# Shaping a nanobody against a Bacillus DUF3846 domain-containing protein

Target sequence: MWREQKMQGIDILVKENGSFKWKSNKVTSQDDIYKIVGVTQEHITLPHNIYLVVNDEAEKEPGNINLMMLWDDEPFSHHPVFGPVFLTGVTEAGQFISLTDFQKKWIARHLAHVALKNGMNVLAIDLRNGGAIA

Starting nanobody: EVQLVESGGGLVQAGGSLRLSCAASGFIDGIALLTWYRQAPGKEREWVAAILLGVILNYADSVKGRFTISRDNSKNTVYLQMNSLKPEDTAVYYCNVADPKYGRVLSSYWGQGTQVTVSS

Predicted starting complex, target first:
């Protein structure tokens, strides 16, 4: 009875503006997701079945930059991401599932810092060289 | 629709300076990635300098330390200050405005170009 009343949850990593750390969180419903990224979501596909989930309607202003994505692209490797976000594991069908320990270690090994002209320092996920560590 | 007008090109001797302007008219939705490109005769168009959100800057290796991109926050105008010009910098210079979305460019507008000629 008590076990059946527990809501199933998935373990994700949440990052909010101004933080340089990912916080573990457990989400059990769409309402939990809406509180983080709002109702209009988009995702960025990362290696190893990881999604970065973002608010598609976040204000796109320099002060709202939360994270930088770095990948091999021109004229920039730098791709800003705005507002609160989360990382989650994903099935091939696109369902959100808990991040594994491997995925969390992979994420941690690909973090970098970027300094902006306006004096902000922003955490980055570094996917350059196909996500390989130099 | 966005219309872009480049200006400030001309003939200059090697070692000289020019300042290019790119004035945008019309509505630019959200963030603009503003990029200067150039195209020399018989060559492919190449990017030179870019500014995103006024706070993220990048330069091609061939122009680092000599060129400076900037944006006037009170205007829809982007500048390219070109110093220590070399004959190799001779090209038509174009500005481009794009609205990037997480590694994709959703819209892109080009100016007509302005000629820069550097004599030796």
């Amino acid at each position: 009875m008590w076990r059946e009343q527990k809501m199933q949850g998935i373990d994700i990593l949440v990052k909010e503006n101004g933080s340089f750390k990912w916080k573990s969180n457990k989400v059990t419903s769409q309402d939990d997701i809406y509180k983080i990224v709002g109702v209009t979501q988009e995702h960025i596909t990362l290696p190893h079945n990881i999604y970065l989930v973002v608010n598609d309607e976040a204000e796109k202003e320099p002060g709202n930059i939360n994270l930088m994505m770095l990948w091999d692209d021109e004229p920039f490797s730098h791709h800003p991401v705005f507002g609160p976000v989360f990382l989650t594991g994903v099935t091939e069908a696109g369902q959100f599932i808990s991040l594994t320990d491997f995925q969390k270690k992979w994420i941690a090994r690909h973090l970098a810092h970027v300094a902006l002209k306006n004096g902000m320092n922003v955490l980055a996920i570094d996917l350059r060289n196909g996500g390989a560590i130099a | 629709e966005v219309q872009l007008v480049e200006s400030g090109g001309g003939l200059v001797q090697a070692g000289g300076s020019l300042r290019l302007s790119c004035a945008a008219s019309g509505f630019i939705d959200g963030i603009a990635l503003l990029t200067w490109y150039r195209q020399a005769p018989g060559k492919e168009r190449e990017w030179v300098a870019a500014i995103l959100l006024g706070v993220i800057l990048n330069y091609a290796d061939s122009v680092k330390g000599r060129f400076t991109i900037s944006r006037d926050n009170s205007k829809n105008t982007v500048y390219l200050q070109m110093n220590s010009l070399k004959p190799e910098d001779t090209a038509v210079y174009y500005c481009n405005v794009a609205d990037p979305k997480y590694g994709r460019v959703l819209s892109s507008y080009w100016g007509q170009g302005t000629q820069v000629t550097v004599s030796s």

The site on this Bacillus protein combines strands (Glu42, Ile44, Val54, His78 to Val81), a helix (Glu59) and loops (including Asp56, Glu74 to Phe76, and Lys117). The nanobody meets it with its three binding loops, CDR1 to CDR3, and some framework. Numbering is sequential along each chain, not by an antibody scheme.

Every structure and binding outcome here is computed, not measured. Each design is built from the best design so far and compared with it.

## D99R

The binder's Asp99, in CDR3, has no steady contact with the target. What happens when arginine replaces it?

Result: The design is predicted to bind better. Arg99 forms a salt bridge with the target's Glu59, and binder residues Ile31 and Lys101 also pack against that glutamate. A positive charge probably suits this acidic spot better than a negative one. D99R is carried forward.

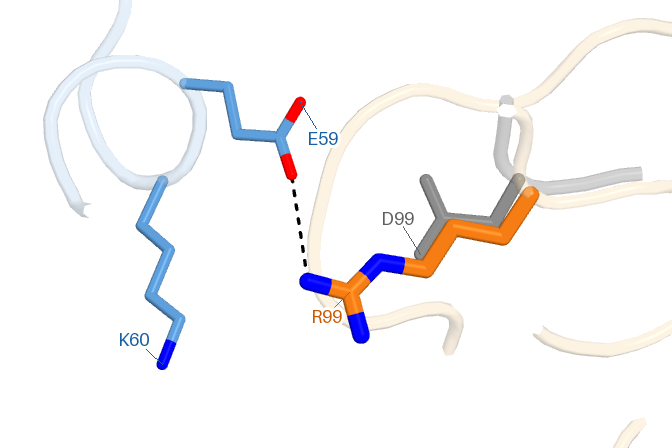
D99R beside the target's Glu59 and Lys60, with the old side chain gray, the new one orange and target residues blue. Dashes in these pictures mark polar contacts in a single prediction; a bond that most other predictions lack is treated as absent in the text.

## P100V

The binder's Pro100, in CDR3, only grazes the target's Glu59. How does valine compare?

Result: Predicted affinity is about the same. Val100 makes no lasting contact, so little seems to depend on this side chain here. Proline stays.

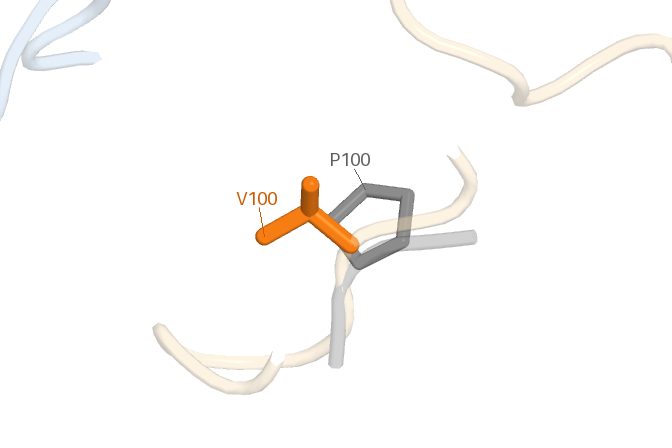
P100V, with no target residue close enough to draw.

## Y102P

The binder's Tyr102, in CDR3, rests against the target's Glu42, Ile44, Val54 and Val81. What does proline do here?

Result: The design is predicted to bind far worse, and no reliable bound structure emerges. Proline removes the aromatic ring from a largely hydrophobic patch and restricts the backbone, and either could be responsible. Tyrosine stays.

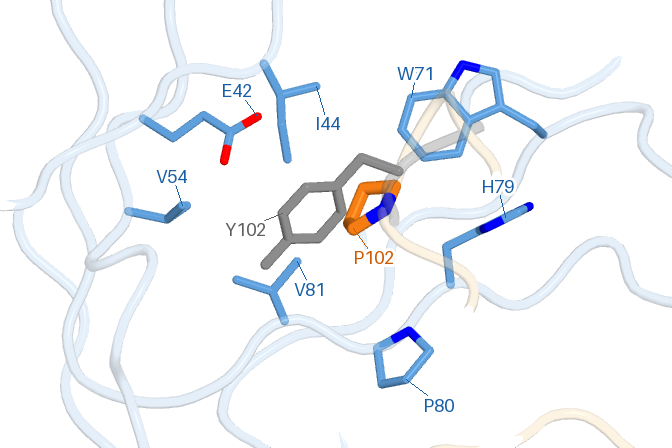
Y102P with target residues including Glu42, Ile44, Val54 and Val81.

## R104A

The binder's Arg104, in CDR3, forms a salt bridge with the target's Glu42. What follows from shortening it to alanine?

Result: Predicted affinity decreases. Ala104 has no steady contact, and the binder's Lys101 and Tyr102 lose some of theirs. The charge pair may help position the loop, and arginine is kept.

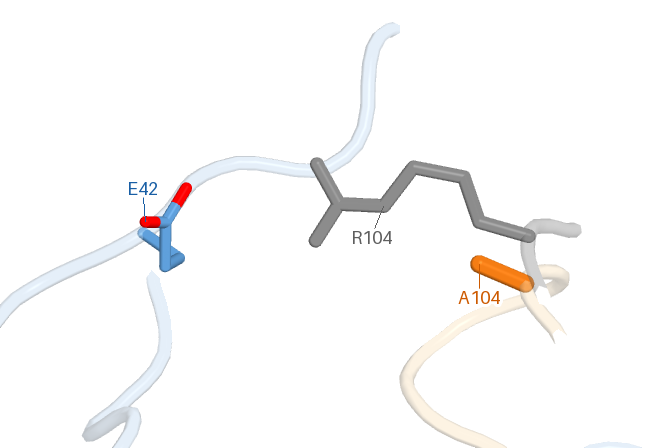
R104A with the target's Glu42.

## G30S + Y102F + R104H

The binder's Gly30, in CDR1, brushes the target's Glu59, while Tyr102 covers the hydrophobic patch and Arg104 pairs with Glu42. How do serine, phenylalanine and histidine fare in their places?

Result: The combination underperforms in silico and is dropped. Ser30 and His104 make no steady contact, and Phe102 lies against the target's Ile44 and Trp71. The missing salt bridge is a plausible cause, though this design cannot separate the three replacements.

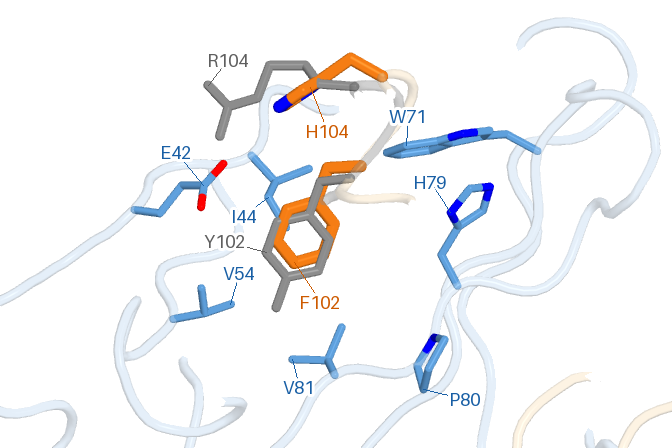
Y102F and R104H with target residues including Glu42, Ile44 and Trp71.

## R104V

Can valine, branched and hydrophobic, stand in for the binder's Arg104 opposite the target's Glu42?

Result: This is a predicted loss, so arginine stays. Val104 finds no stable partner. As with alanine, the likely problem is that a short, neutral side chain cannot pair with the glutamate.

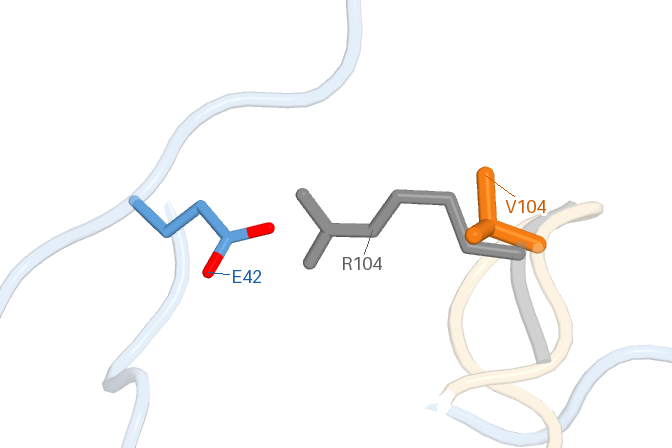
R104V with the target's Glu42.

## G30Q + A50L + R99K

The binder's Gly30 skims the target's Glu59, Ala50 in CDR2 packs against Pro75 and Phe76, and Arg99 pairs with Glu59. What do glutamine, leucine and lysine change?

Result: The design performs about equally in silico and is not adopted. Gln30 reaches the target's Pro62, Leu50 keeps alanine's partners, and Lys99 preserves the salt bridge. Other contacts around the target's Pro75 and Phe76 shift. Lysine appears workable at 99, although opposing effects could be cancelling.

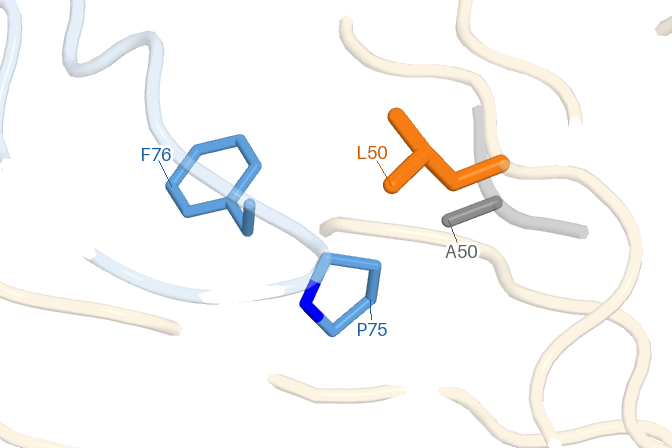
A50L with the target's Pro75 and Phe76.

## G30A + L33V + Y102A

In the binder's CDR1, Gly30 lies near the target's Glu59 and Leu33 contacts Pro75 and Phe76, while Tyr102 in CDR3 covers the hydrophobic patch. What happens with alanine, valine and alanine, respectively?

Result: The design is predicted to bind worse and is set aside. Ala30 has no steady contact, Val33 keeps only Phe76, and Ala102 keeps only Ile44. The binder's Arg104 also loses its salt bridge. Reduced packing probably contributes, but no single replacement can be blamed.

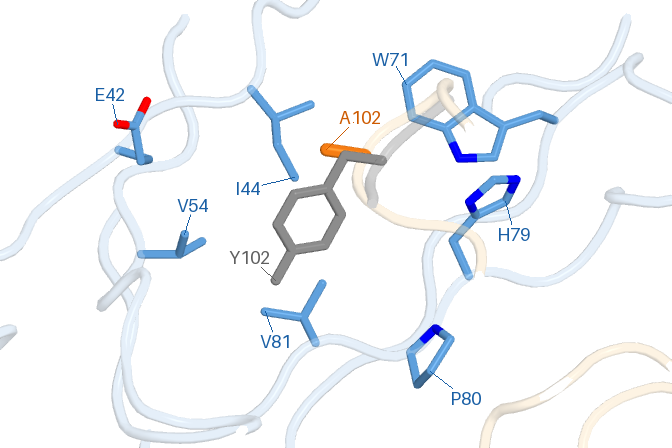
Y102A with target residues including Ile44, Val54 and Val81.

## G103R

The binder's Gly103, in CDR3, makes only glancing contact with the target's Trp71, Asp73 and His79. What does arginine do in this space?

Result: Predicted affinity increases. Arg103 lies against Trp71 and forms a salt bridge with Asp73, while the backbone of the binder's Tyr102 gains a hydrogen bond to His79. Arginine's long stem and charged tip seem well matched to an aromatic ring beside an acid. The best design so far now carries D99R + G103R.

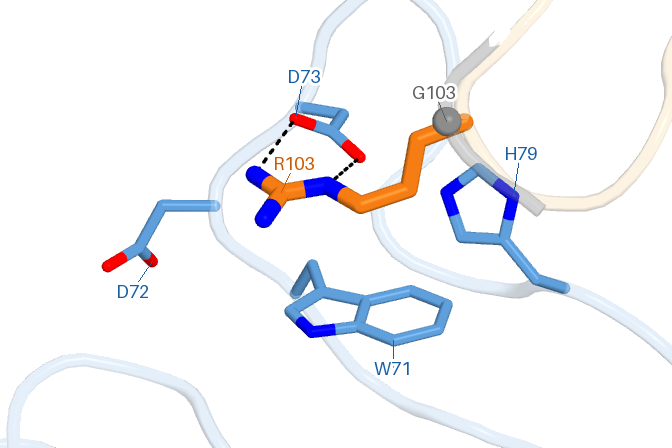
G103R with the target's Trp71, Asp72, Asp73 and His79.

## K101I

The binder's Lys101, in CDR3, forms salt bridges with the target's Asp56 and Glu59 and hydrogen-bonds to the Asp56 backbone. How does isoleucine compare?

Result: The design underperforms in silico. Ile101 touches the target's Lys60 instead, and the hydrogen bond from the binder's Tyr102 to His79 disappears. Hydrophobic contact apparently cannot make up for the lost polar network. Lysine stays.

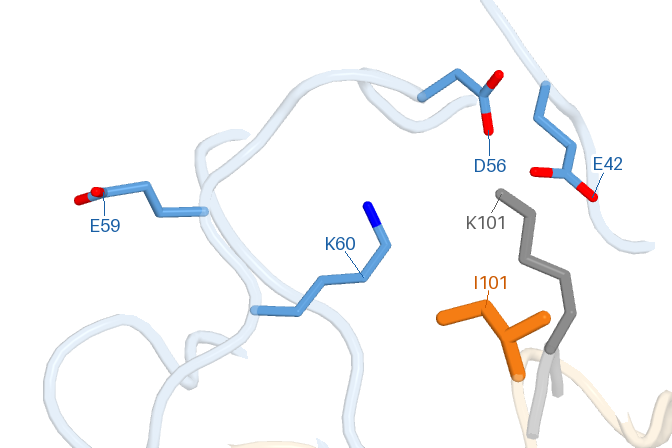
K101I with the target's Glu42, Asp56, Glu59 and Lys60.

## L53F + K101R + R104Y

The binder's Leu53, in CDR2, nestles against the target's Ile65, Pro80 and Phe82. Lys101 pairs with the target's Asp56 and Glu59, and Arg104 with Glu42. What do phenylalanine, arginine and tyrosine do in these three places?

Result: The predicted loss is large, and the complex cannot be modelled with confidence. Crowding at 53 or 101 and lost charge at 104 are possibilities, but there are no trustworthy contacts to decide among them. None is kept.

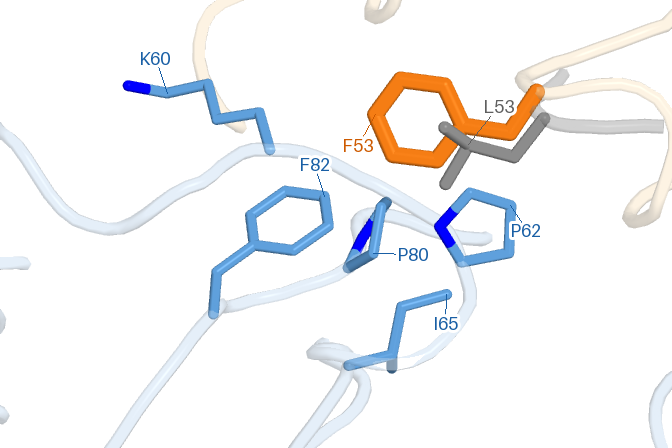
L53F with target residues including Ile65, Pro80 and Phe82.

## R103A

The binder's Arg103 engages the target's Trp71 and Asp73. What is the effect of alanine?

Result: Predicted affinity falls, and arginine stays. Ala103 holds no steady contact, and the binder's Lys101 loses its hydrogen bond to the target's Asp56 backbone. This suggests that the earlier gain came from arginine's side chain rather than simply from removing glycine.

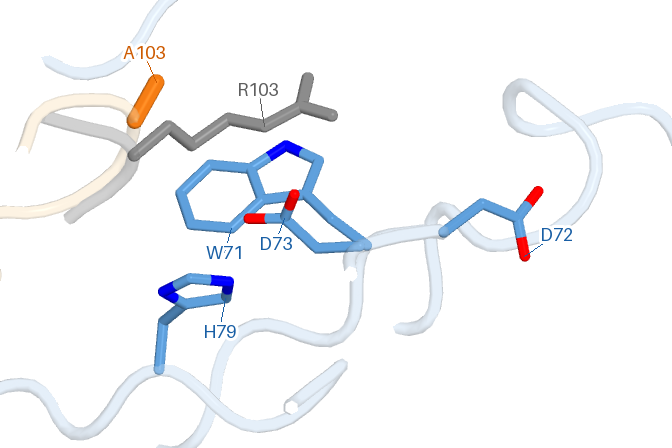
R103A with the target's Trp71, Asp72, Asp73 and His79.

## Y102F

The binder's Tyr102 now touches the target's Ile44, Val54, Trp71 and Val81, and its backbone bonds to His79. What happens when only its hydroxyl is removed?

Result: Predicted binding is essentially unchanged. Phe102 trades Trp71 for Glu42 and keeps the other contacts, suggesting that the ring matters more than the hydroxyl. Tyrosine remains in the best design so far.

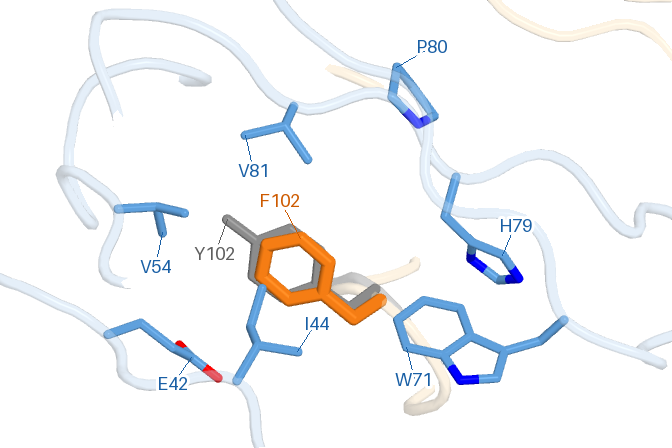
Y102F with target residues including Ile44, Val54, His79 and Val81.

## I56S

The binder's Ile56, in CDR2, sits against the target's Met68, Phe76 and His78. How does a small, polar serine fare?

Result: It is predicted to bind worse. Ser56 retains only Phe76, and the binder's neighbouring Leu53 and Val55 also lose contacts. Isoleucine's hydrophobic bulk probably helps seat the whole loop, and it is retained.

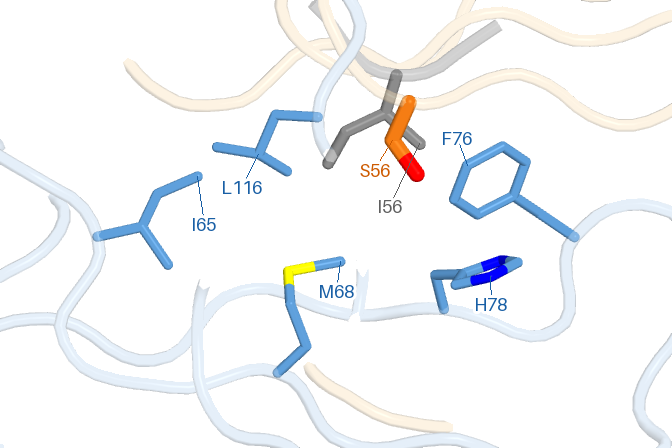
I56S with target residues including Met68, Phe76 and His78.

## L57P

The binder's Leu57, in CDR2, leans on the target's Lys117. What does proline change?

Result: This is a predicted loss. Pro57 leaves Lys117 and merely grazes Phe76, while the binder's Ala50, Leu53 and Val55 each lose a contact. Proline may distort the backbone as well as removing packing. Leucine stays.

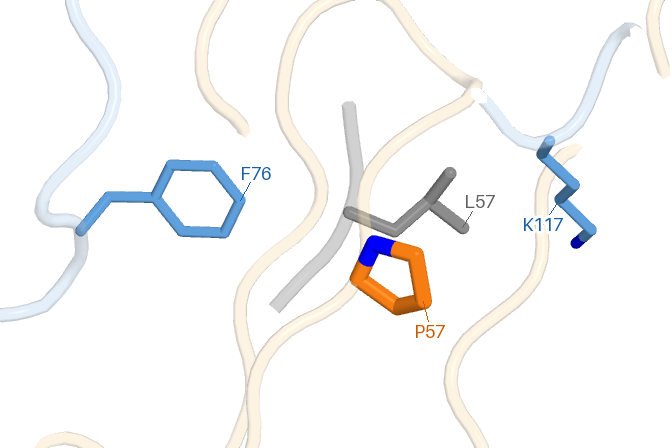
L57P with the target's Phe76 and Lys117.

## L52N + N58R + Y102W

In the binder's CDR2, Leu52 touches the target's Phe76 and Pro80, while Asn58 touches Phe76 and hydrogen-bonds to the Pro75 backbone. Tyr102 occupies the patch around the target's Ile44. How do asparagine, arginine and tryptophan perform in their places?

Result: The combination outperforms the best design so far in silico. Arg58 keeps the backbone bond and adds a salt bridge with the target's Glu74 and hydrogen bonds to Ser77 and His78. Trp102 spreads across Glu42, Ile44, Val54, Trp71, His79 and Val81, while Asn52 hardly reaches Pro80. The richer contacts at 58 and 102 may explain the gain, but no replacement is tested alone. All three are carried forward.

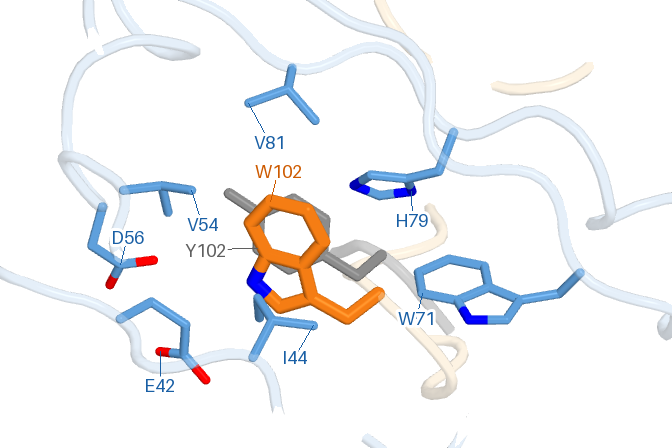
Y102W with target residues including Ile44, Val54, Trp71 and Val81.

## V55D

The binder's Val55, in CDR2, packs against the target's Leu116 and Asn118 and shares a backbone-to-backbone hydrogen bond with Lys117. What does aspartate do beside this lysine?

Result: Predicted affinity decreases sharply. Asp55 forms a salt bridge with Lys117, but valine's packing and backbone bond are gone, and the binder's Leu53 and Ile56 lose hydrophobic contacts. One charge pair seems a poor exchange for a well-seated loop. Valine stays.

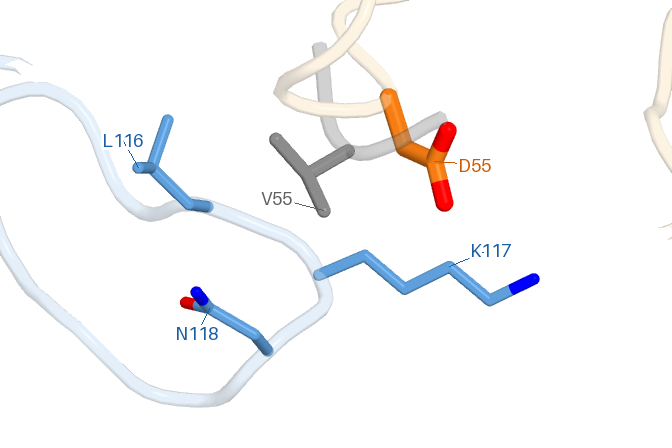
V55D with the target's Leu116, Lys117 and Asn118.

## L57I

How does isoleucine compare with the binder's Leu57, which rests on the target's Lys117?

Result: There is no clear predicted change, so leucine stays. Ile57 keeps the Lys117 contact, suggesting that either aliphatic shape can lie along the lysine's stem.

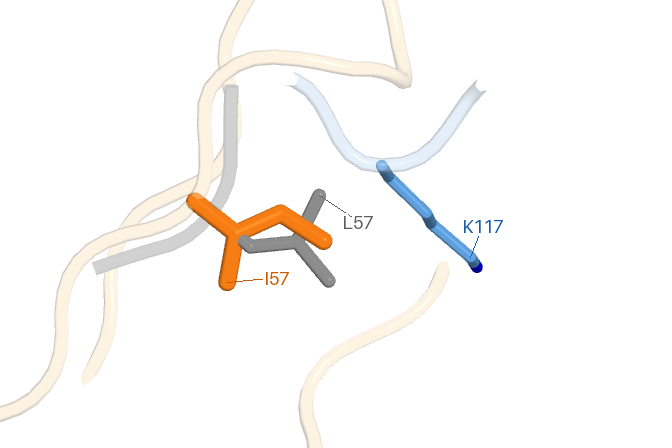
L57I with the target's Lys117.

## The overall best design

The best design carries L52N + N58R + D99R + Y102W + G103R. It is predicted to bind far better than the starting nanobody, and its interface is modelled with confidence.

Final nanobody: EVQLVESGGGLVQAGGSLRLSCAASGFIDGIALLTWYRQAPGKEREWVAAINLGVILRYADSVKGRFTISRDNSKNTVYLQMNSLKPEDTAVYYCNVARPKWRRVLSSYWGQGTQVTVSS

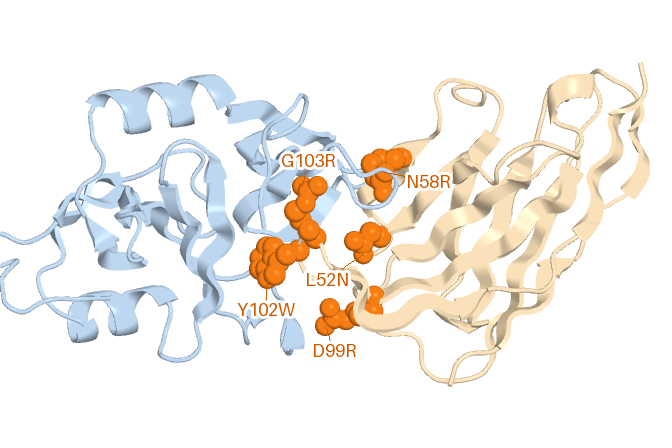
The final complex, with the target pale blue, the binder pale orange and side chains that differ from the start as orange spheres.

## What this target wants from a binder

The predictions favor a positively charged CDR3 around an aromatic anchor. Binder positions 99 and 101 suit basic side chains facing the target's Glu59 and Asp56. Arginine is favored over small neutral residues at 103, against the target's Trp71, and at 104, although their salt bridges to Asp73 and Glu42 are not steady features of the final model. Position 102 suits a ring over the target's Ile44, Val54 and Val81: tyrosine and phenylalanine are comparable, and tryptophan appears in the best combination.

In CDR2, the predictions favor hydrophobic side chains at 55, 56 and 57, with the backbone bond from 55 to the target's Lys117 intact. The best design also uses Leu53 against the target's Ile65, Pro80 and Phe82, Arg58 against Glu74 to His78, and Leu33 and Trp47 against Pro75, though none of these is tested alone.

The predictions argue against proline at 57 or 102, aspartate at 55, serine at 56, and removing the positive charges from CDR3.